The surface this nanobody covers is a stretch of helix and the loop that follows it, on an Asp23/Gls24 family envelope stress response protein from Gordonia. Charged side chains cluster at one end of the patch. At the other, small alanines and a glycine leave a shallow surface where the backbone is within easy reach.

The target sequence, which may be one domain of the full protein: MNDAATSGGSADSAAQRIADAVLAVPGVAGLHGGVFGEIATYLPGGRVSGVALTDSDGEIHIVVDSTTDLLAIADRARDAAAAVAGLPISVTVEDIAAPGQPLPPAPDDQNPATSPTSRGERS

The starting nanobody: QVQLQESGGGLVQPGGSLRLSCAASGTSFRTNAMGWYRQAPGKERELVASITSDGYTFYAESVEGRFTISRDNVKNTLYLQMNSLKPEDTAMYYCRDFWSGSWGQGTQVTVSS

Folding the sequences together gives this model.
Amino acid sequence: MNDAATSGGSADSAAQRIADAVLAVPGVAGLHGGVFGEIATYLPGGRVSGVALTDSDGEIHIVVDSTTDLLAIADRARDAAAAVAGLPISVTVEDIAAPGQPLPPAPDDQNPATSPTSRGERS
Amino acid sequence: QVQLQESGGGLVQPGGSLRLSCAASGTSFRTNAMGWYRQAPGKERELVASITSDGYTFYAESVEGRFTISRDNVKNTLYLQMNSLKPEDTAMYYCRDFWSGSWGQGTQVTVSS
């Protein structure tokens, strides 16, 4: 039980703690690693999709479950991530989940959404 | 521009208490996570406690159970109640707004036996 029951098992897994906090925000349907999986933090034995940190700031990329509350959901996700990270966090909403359709999360990692984001795939 | 002004530091004996305050202006205080860092001589600045805009809190293991972070969104003020202080808590304490990344000037806490 080295990583499934704990958020990566070390203080260096701040990215996993950030991801957990973001996923707990109502209205966040998931984390998104970018169209090509380019947004991630790599850990020994795994990676955290949708979270990228530097020494001075970080970014999260999320999927939300509502267009009408999109800005509020994004702001709450930024707020939670920043509190865990202790850093300024920017947020990008990559996709909007269809009603009643859960995101396809990996068992212990978030993969990029497979939904054909109507325009993002061609950009 | 965000402005942060810490106060409440001082000299205290081990086992004592202090309450730090951080007055914030120039930001939507009610919508931003904030936190307290500390930096002891010769050490890196470390996150001590943080709080989301809606009141969810996080603590460093070394202070959990002894320190309490809180916020007053009417007064735009962040607090750190520090109880059961130890010499190891001696540091410059900084308030930080996590939206802008701005720091306050710091307030010194010295716990001396």

Both chains are numbered sequentially, with no antibody numbering scheme. Every structure and outcome here is a computer's prediction of the interface, and none comes from a lab measurement.

At the start, the binder's T31 and W99 meet the target's R78, while its A33, T52 and S53 gather around the target's D79. Further along, the binder's S50, F58 and F98 cover the end of the helix, and its Y37 and R96 hydrogen-bond to the backbone of the target's G86. Each design mutates the parent sequence, meaning the best one so far, and is compared with it.

The first design makes F98G in CDR3, where the phenylalanine rests on the target's A82, A83 and G86. It comes out behind in the prediction, and the binder can no longer be placed with confidence. Glycine has no side chain to cover that shallow surface, and it probably loosens the loop as well.

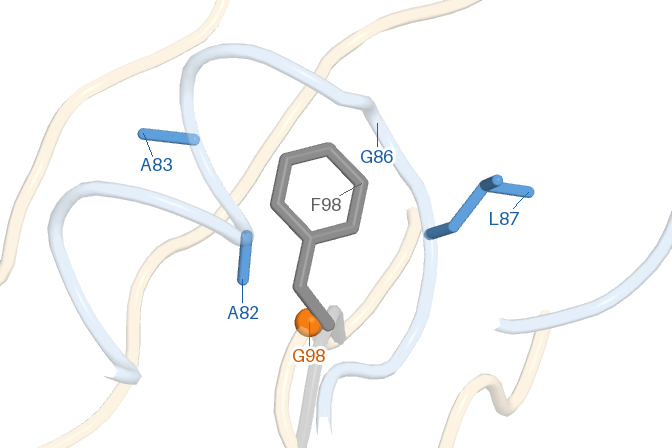
F98G laid onto the parent's pose near the target's A82, A83, G86 and L87, with the old side chain in gray, the new residue in orange and target residues in blue. These views use one predicted model apiece and draw its polar contacts as dashes; the text goes by what most predictions agree on, which may be fewer bonds.

Next, D54E in CDR2 is paired with F98L. The binder's D54 sits close to a like charge, the target's D79, and F98 covers the helix end as before. The prediction puts this pair ahead, so both mutations enter the parent sequence. E54 forms a salt bridge with the target's R76, and L98 lies against the target's A82, G86 and L87. The pose shifts, bringing the binder's L47 onto G86 and costing T31 its hydrogen bond to R78. Glutamate's extra reach plausibly trades repulsion for attraction, though the leucine may share the credit.

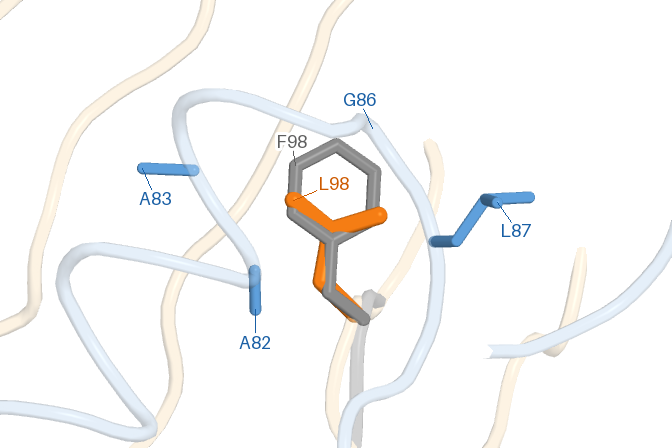
F98L beside the target's A82, A83, G86 and L87, with the old binder laid onto the new pose.

E54P and T57S change two CDR2 residues, the glutamate that pairs with the target's R76 and a threonine with no lasting target contact. The design falls behind the parent sequence, and its pose is uncertain. Proline cannot form the salt bridge and restricts the backbone, which makes it the likelier cause.

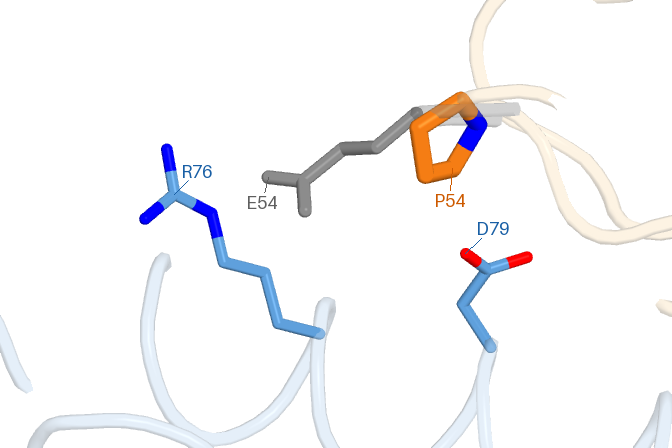
E54P with the target's R76 and D79.

Another design replaces the same glutamate through E54L and adds Y59D, at a tyrosine that makes no consistent contact with the target. This one lands far behind in the prediction, without a reliable pose. Leucine offers the target's R76 no charge, and the new aspartate may separately disturb the nanobody's own structure.

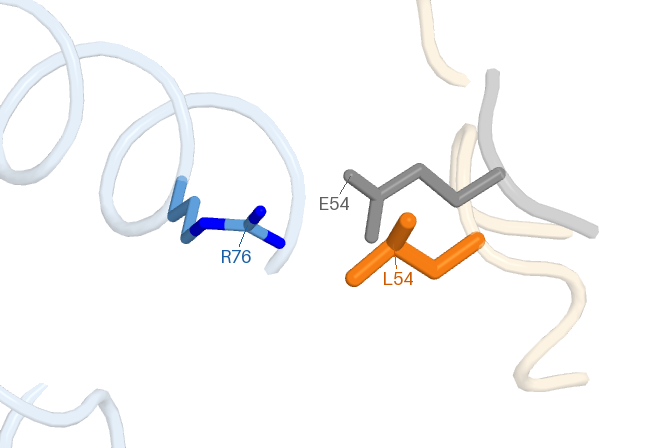
E54L with the target's R76.

I51W and L98W bring in two tryptophans. The binder's I51 only grazes the target's A83, whereas L98 sits on A82, G86 and L87. Together they come out far behind, and no dependable binding arrangement emerges. Position 51 usually points into a nanobody's core, so tryptophan may crowd the fold there, the interface at 98, or both.

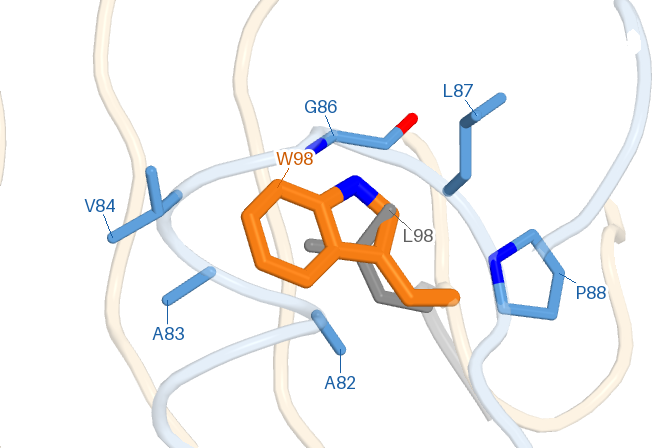
L98W laid onto the parent's pose, among the target's A82, A83, V84, G86, L87 and P88.

R96F acts alone, on a CDR3 arginine that hydrogen-bonds to the backbone of the target's G86. In the prediction it drops far behind, and the binder's placement becomes doubtful. Phenylalanine has no hydrogen-bond donor in its side chain, and a rigid ring may fit poorly where a flexible, charged chain met the target's loop.

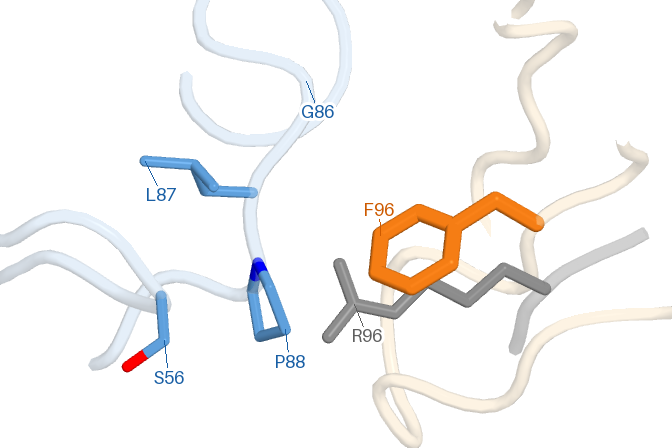
R96F near the target's G86, L87 and P88.

S50G and F58L trim two side chains at the helix end. The binder's S50 touches the target's A83 and hydrogen-bonds to its backbone, while F58 lies across A83 and V84. The result is far behind the parent sequence, with no trustworthy pose. Losing the hydroxyl, the ring or both likely leaves this part of the helix poorly held.

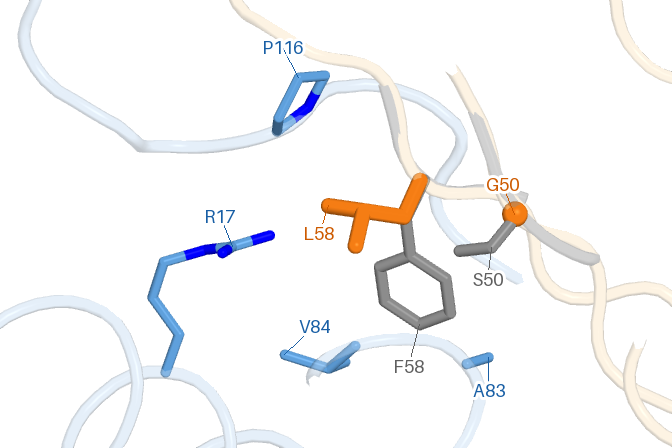
S50G and F58L laid onto the parent's pose, with target residues including A83 and V84.

In CDR1, N32Y replaces an asparagine that just brushes the target's D79. This design comes out far ahead in the prediction and becomes the parent sequence. The tyrosine spreads across the target's R78, D79 and A82, and hydrogen-bonds to both the side chain and the backbone of R78. The pose adjusts too, letting the binder's R96 rest on the target's P88. A broad ring seems to fill space along the helix that asparagine left empty.

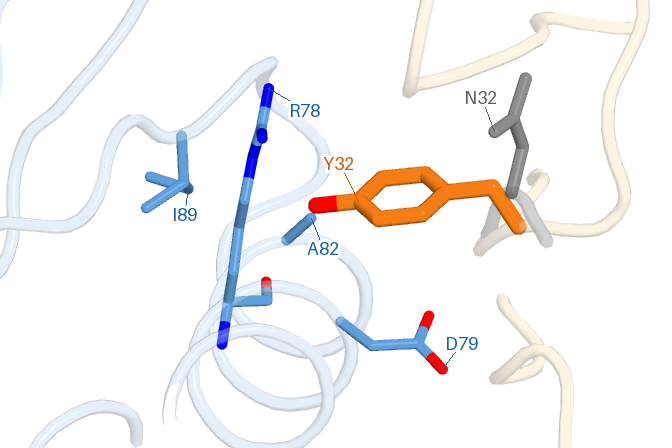
N32Y beside the target's R78, D79, A82 and I89.

F58W enlarges the ring on the target's A83 and V84, and L98I reshapes the side chain on its A82, G86 and L87. The prediction leaves the combination far behind and cannot settle on a pose. Both mutations stay hydrophobic, so shape is a likely issue: tryptophan is bulkier, and isoleucine branches closer to the backbone. Either could be responsible.

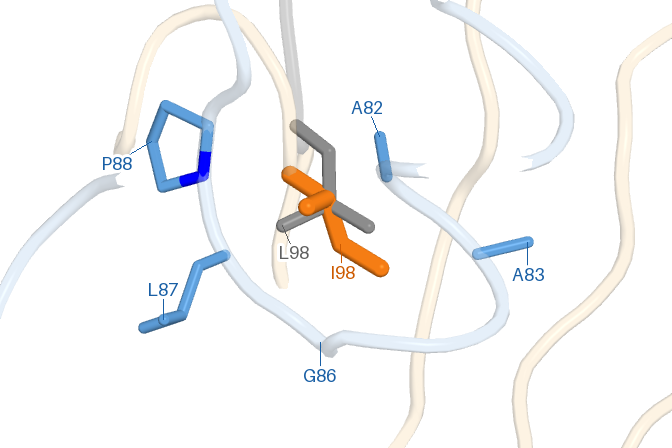
L98I laid onto the parent's pose, near the target's A82, A83, G86, L87 and P88.

I51L comes with S53F. The binder's I51 has only marginal contact with the target's A83, but S53 hydrogen-bonds to the target's D79 through both its backbone and its hydroxyl. This design ends up far behind, its docking uncertain. A large nonpolar ring pressed toward a carboxylate is a plausible cause, although the leucine's effect cannot be separated out.

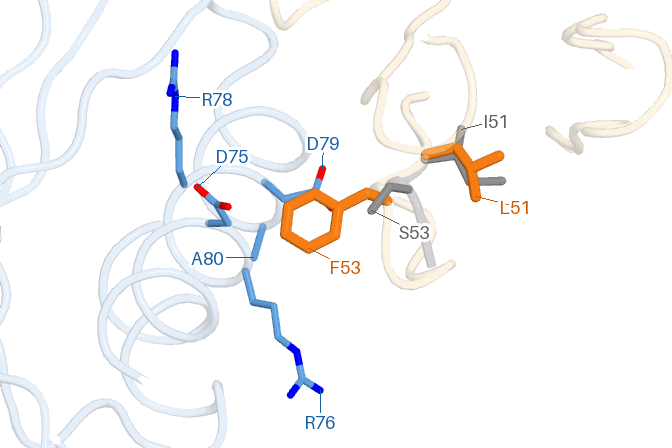
S53F and I51L laid onto the parent's pose, by the target's D75, R76, R78, D79 and A80.

T52N swaps a CDR2 threonine that leans on the target's D79 for a residue of similar size. It comes out far behind in the prediction, with no convincing pose. The contacts do little to explain so large a drop. Threonine's compact shape may suit the gap, or help hold the loop around D79.

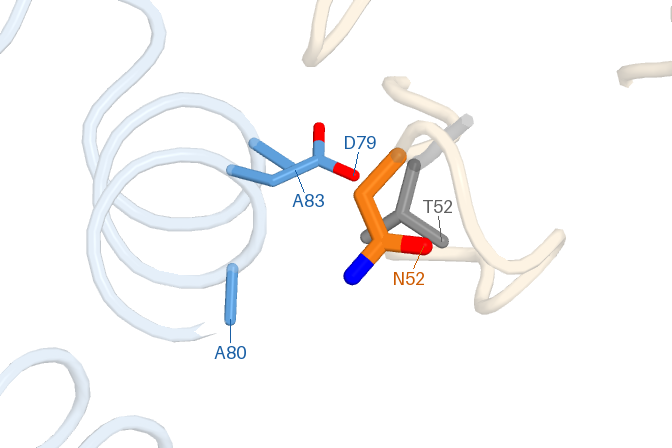
T52N laid onto the parent's pose, with the target's D79, A80 and A83.

Y32S puts a small side chain in place of the tyrosine that covers the target's R78, D79 and A82 and hydrogen-bonds to R78. The design finishes far behind the parent sequence. Serine hardly reaches D79, much like the original asparagine, which suggests that a polar group is of little use here without the size to span the helix surface.

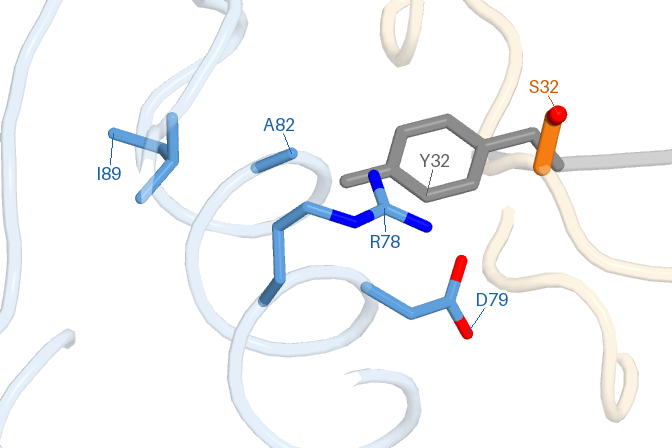
Y32S beside the target's R78, D79, A82 and I89.

Y32F removes the hydroxyl from that same tyrosine on the target's R78, D79 and A82, while I51V shortens the residue that skims its A83. The pair comes out ahead in the prediction, and both mutations are carried forward. F32 keeps the packing without the hydrogen bonds to R78, and V51 remains at the fringe of A83. The ring therefore looks like the important part of the tyrosine, though the contacts do not show why this design gains, or which mutation does it.

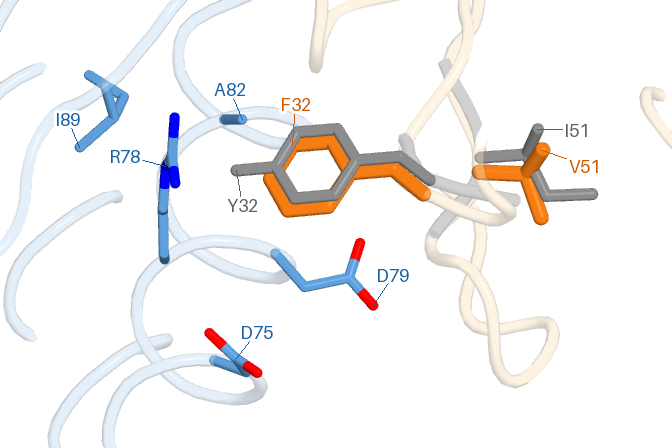
Y32F and I51V with the target's D75, R78, D79, A82 and I89.

E54Y and L98Y place tyrosines at the salt bridge to the target's R76 and at the contact with its A82, G86 and L87. The prediction ranks them behind the parent sequence. Y54 lies against the target's R76 and D79 and hydrogen-bonds to the R76 backbone, Y98 adds A83 to that position's contacts, and the binder's F58 reaches the target's A21. The wider contact may not repay the lost charge pair, or the ring at 98 may fit less comfortably than leucine.

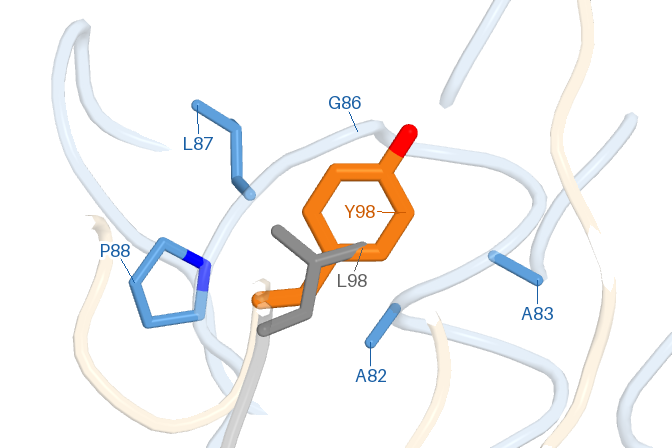
L98Y among the target's A82, A83, G86, L87 and P88.

S53G and F58Y alter the serine that hydrogen-bonds to the target's D79 and the ring on its A83 and V84. This design comes out about level, so the parent sequence stays. G53 retains the backbone hydrogen bond, and Y58 covers the same residues as phenylalanine, apparently preserving what matters at both sites.

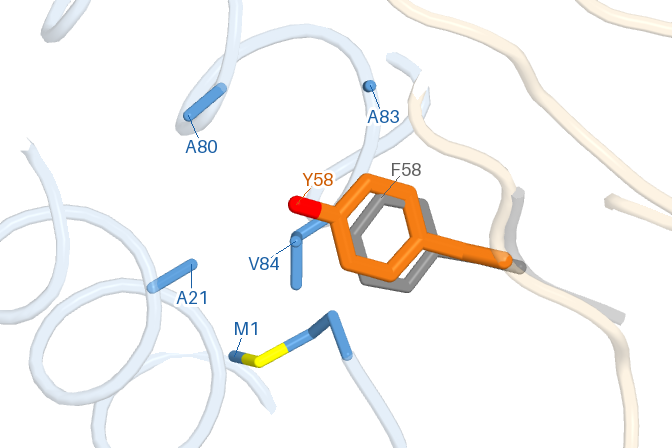
F58Y with target residues including A21, A80, A83 and V84.

T31S changes a CDR1 threonine that now has no regular target contact, and F32Y returns the hydroxyl to the ring on the target's R78, D79 and A82. In the prediction, the design comes out behind. Y32 regains its hydrogen bonds to R78, while S31 still makes no stable contact. This fits a preference for phenylalanine at 32, perhaps because the hydroxyl gives up favorable contact with water, but T31S could also contribute.

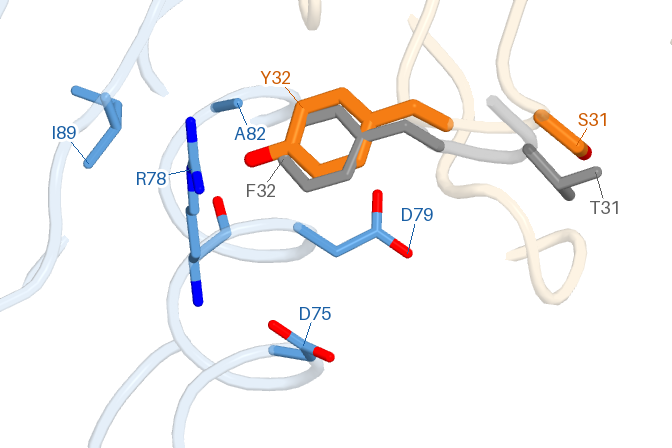
T31S and F32Y with the target's D75, R78, D79, A82 and I89.

S53G is then made by itself, at the serine whose hydroxyl and backbone both bond to the target's D79. The prediction is essentially a tie, and the parent sequence is kept. Glycine again holds the backbone hydrogen bond, so the hydroxyl appears dispensable. By extension, F58Y was probably close to neutral too.

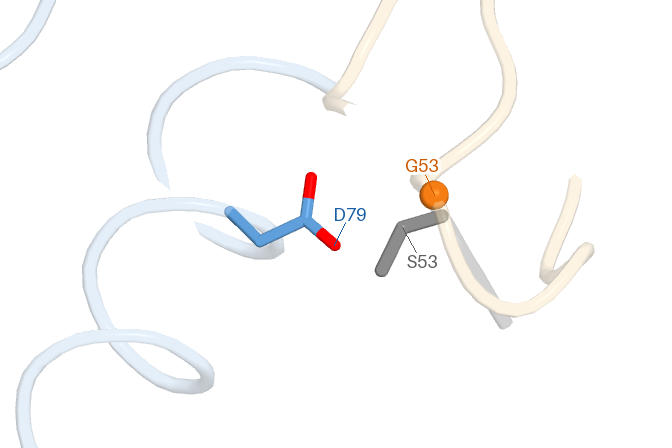
S53G with the target's D79.

T52I and W99F change the threonine against the target's D79 and the CDR3 tryptophan against its R78. The design falls far behind in the prediction, and its pose is unreliable. Isoleucine keeps threonine's branching but puts a larger, nonpolar group beside a carboxylate, while phenylalanine gives the arginine less ring to lie on. Either or both may explain the loss.

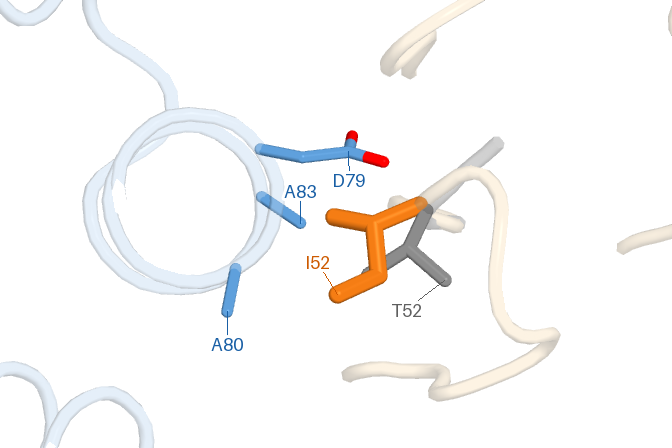
T52I laid onto the parent's pose, with the target's D79, A80 and A83.

The best design overall is the one produced by Y32F and I51V. Relative to the start it carries N32F, I51V, D54E and F98L, and it comes out far ahead in the prediction, with a confidently modelled interface.

Its sequence: QVQLQESGGGLVQPGGSLRLSCAASGTSFRTFAMGWYRQAPGKERELVASVTSEGYTFYAESVEGRFTISRDNVKNTLYLQMNSLKPEDTAMYYCRDLWSGSWGQGTQVTVSS

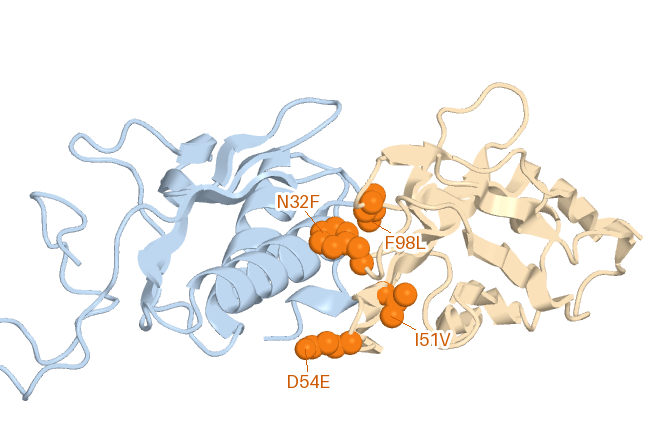
The whole final complex, with the target in pale blue, the binder in pale orange and the side chains that differ from the start as orange spheres.

On this target, the predictions favor an aromatic ring at binder position 32, lying across the target's R78, D79 and A82. That is the clearest lesson: small polar residues do much worse, and phenylalanine may have an edge over tyrosine. At the charged end of the helix, the favored design has complementary charges, with its E54 on the target's R76 and its R30 on D75, and its W99 lies along R78. The target's D79 takes backbone hydrogen bonds from the binder's A33 and S53. Serine or glycine serves at 53, while 52 is best left as threonine.

Toward the loop, the predictions favor moderate hydrophobic cover, with leucine at binder position 98 on the target's A82, G86 and L87, and phenylalanine or tyrosine at 58 on A83 and V84. The binder's S50 and Y37 hydrogen-bond to the exposed backbone of the target's A83 and G86, respectively. Its L47 also rests on G86, and its R96 on the target's P88.

The single mutations to avoid are glycine at 98, phenylalanine at 96, asparagine at 52 and serine at 32. Designs that remove the charge at 54, or add bulk at 51, 53 or 98, also fare poorly in the predictions, although each carries a second mutation that may share the blame.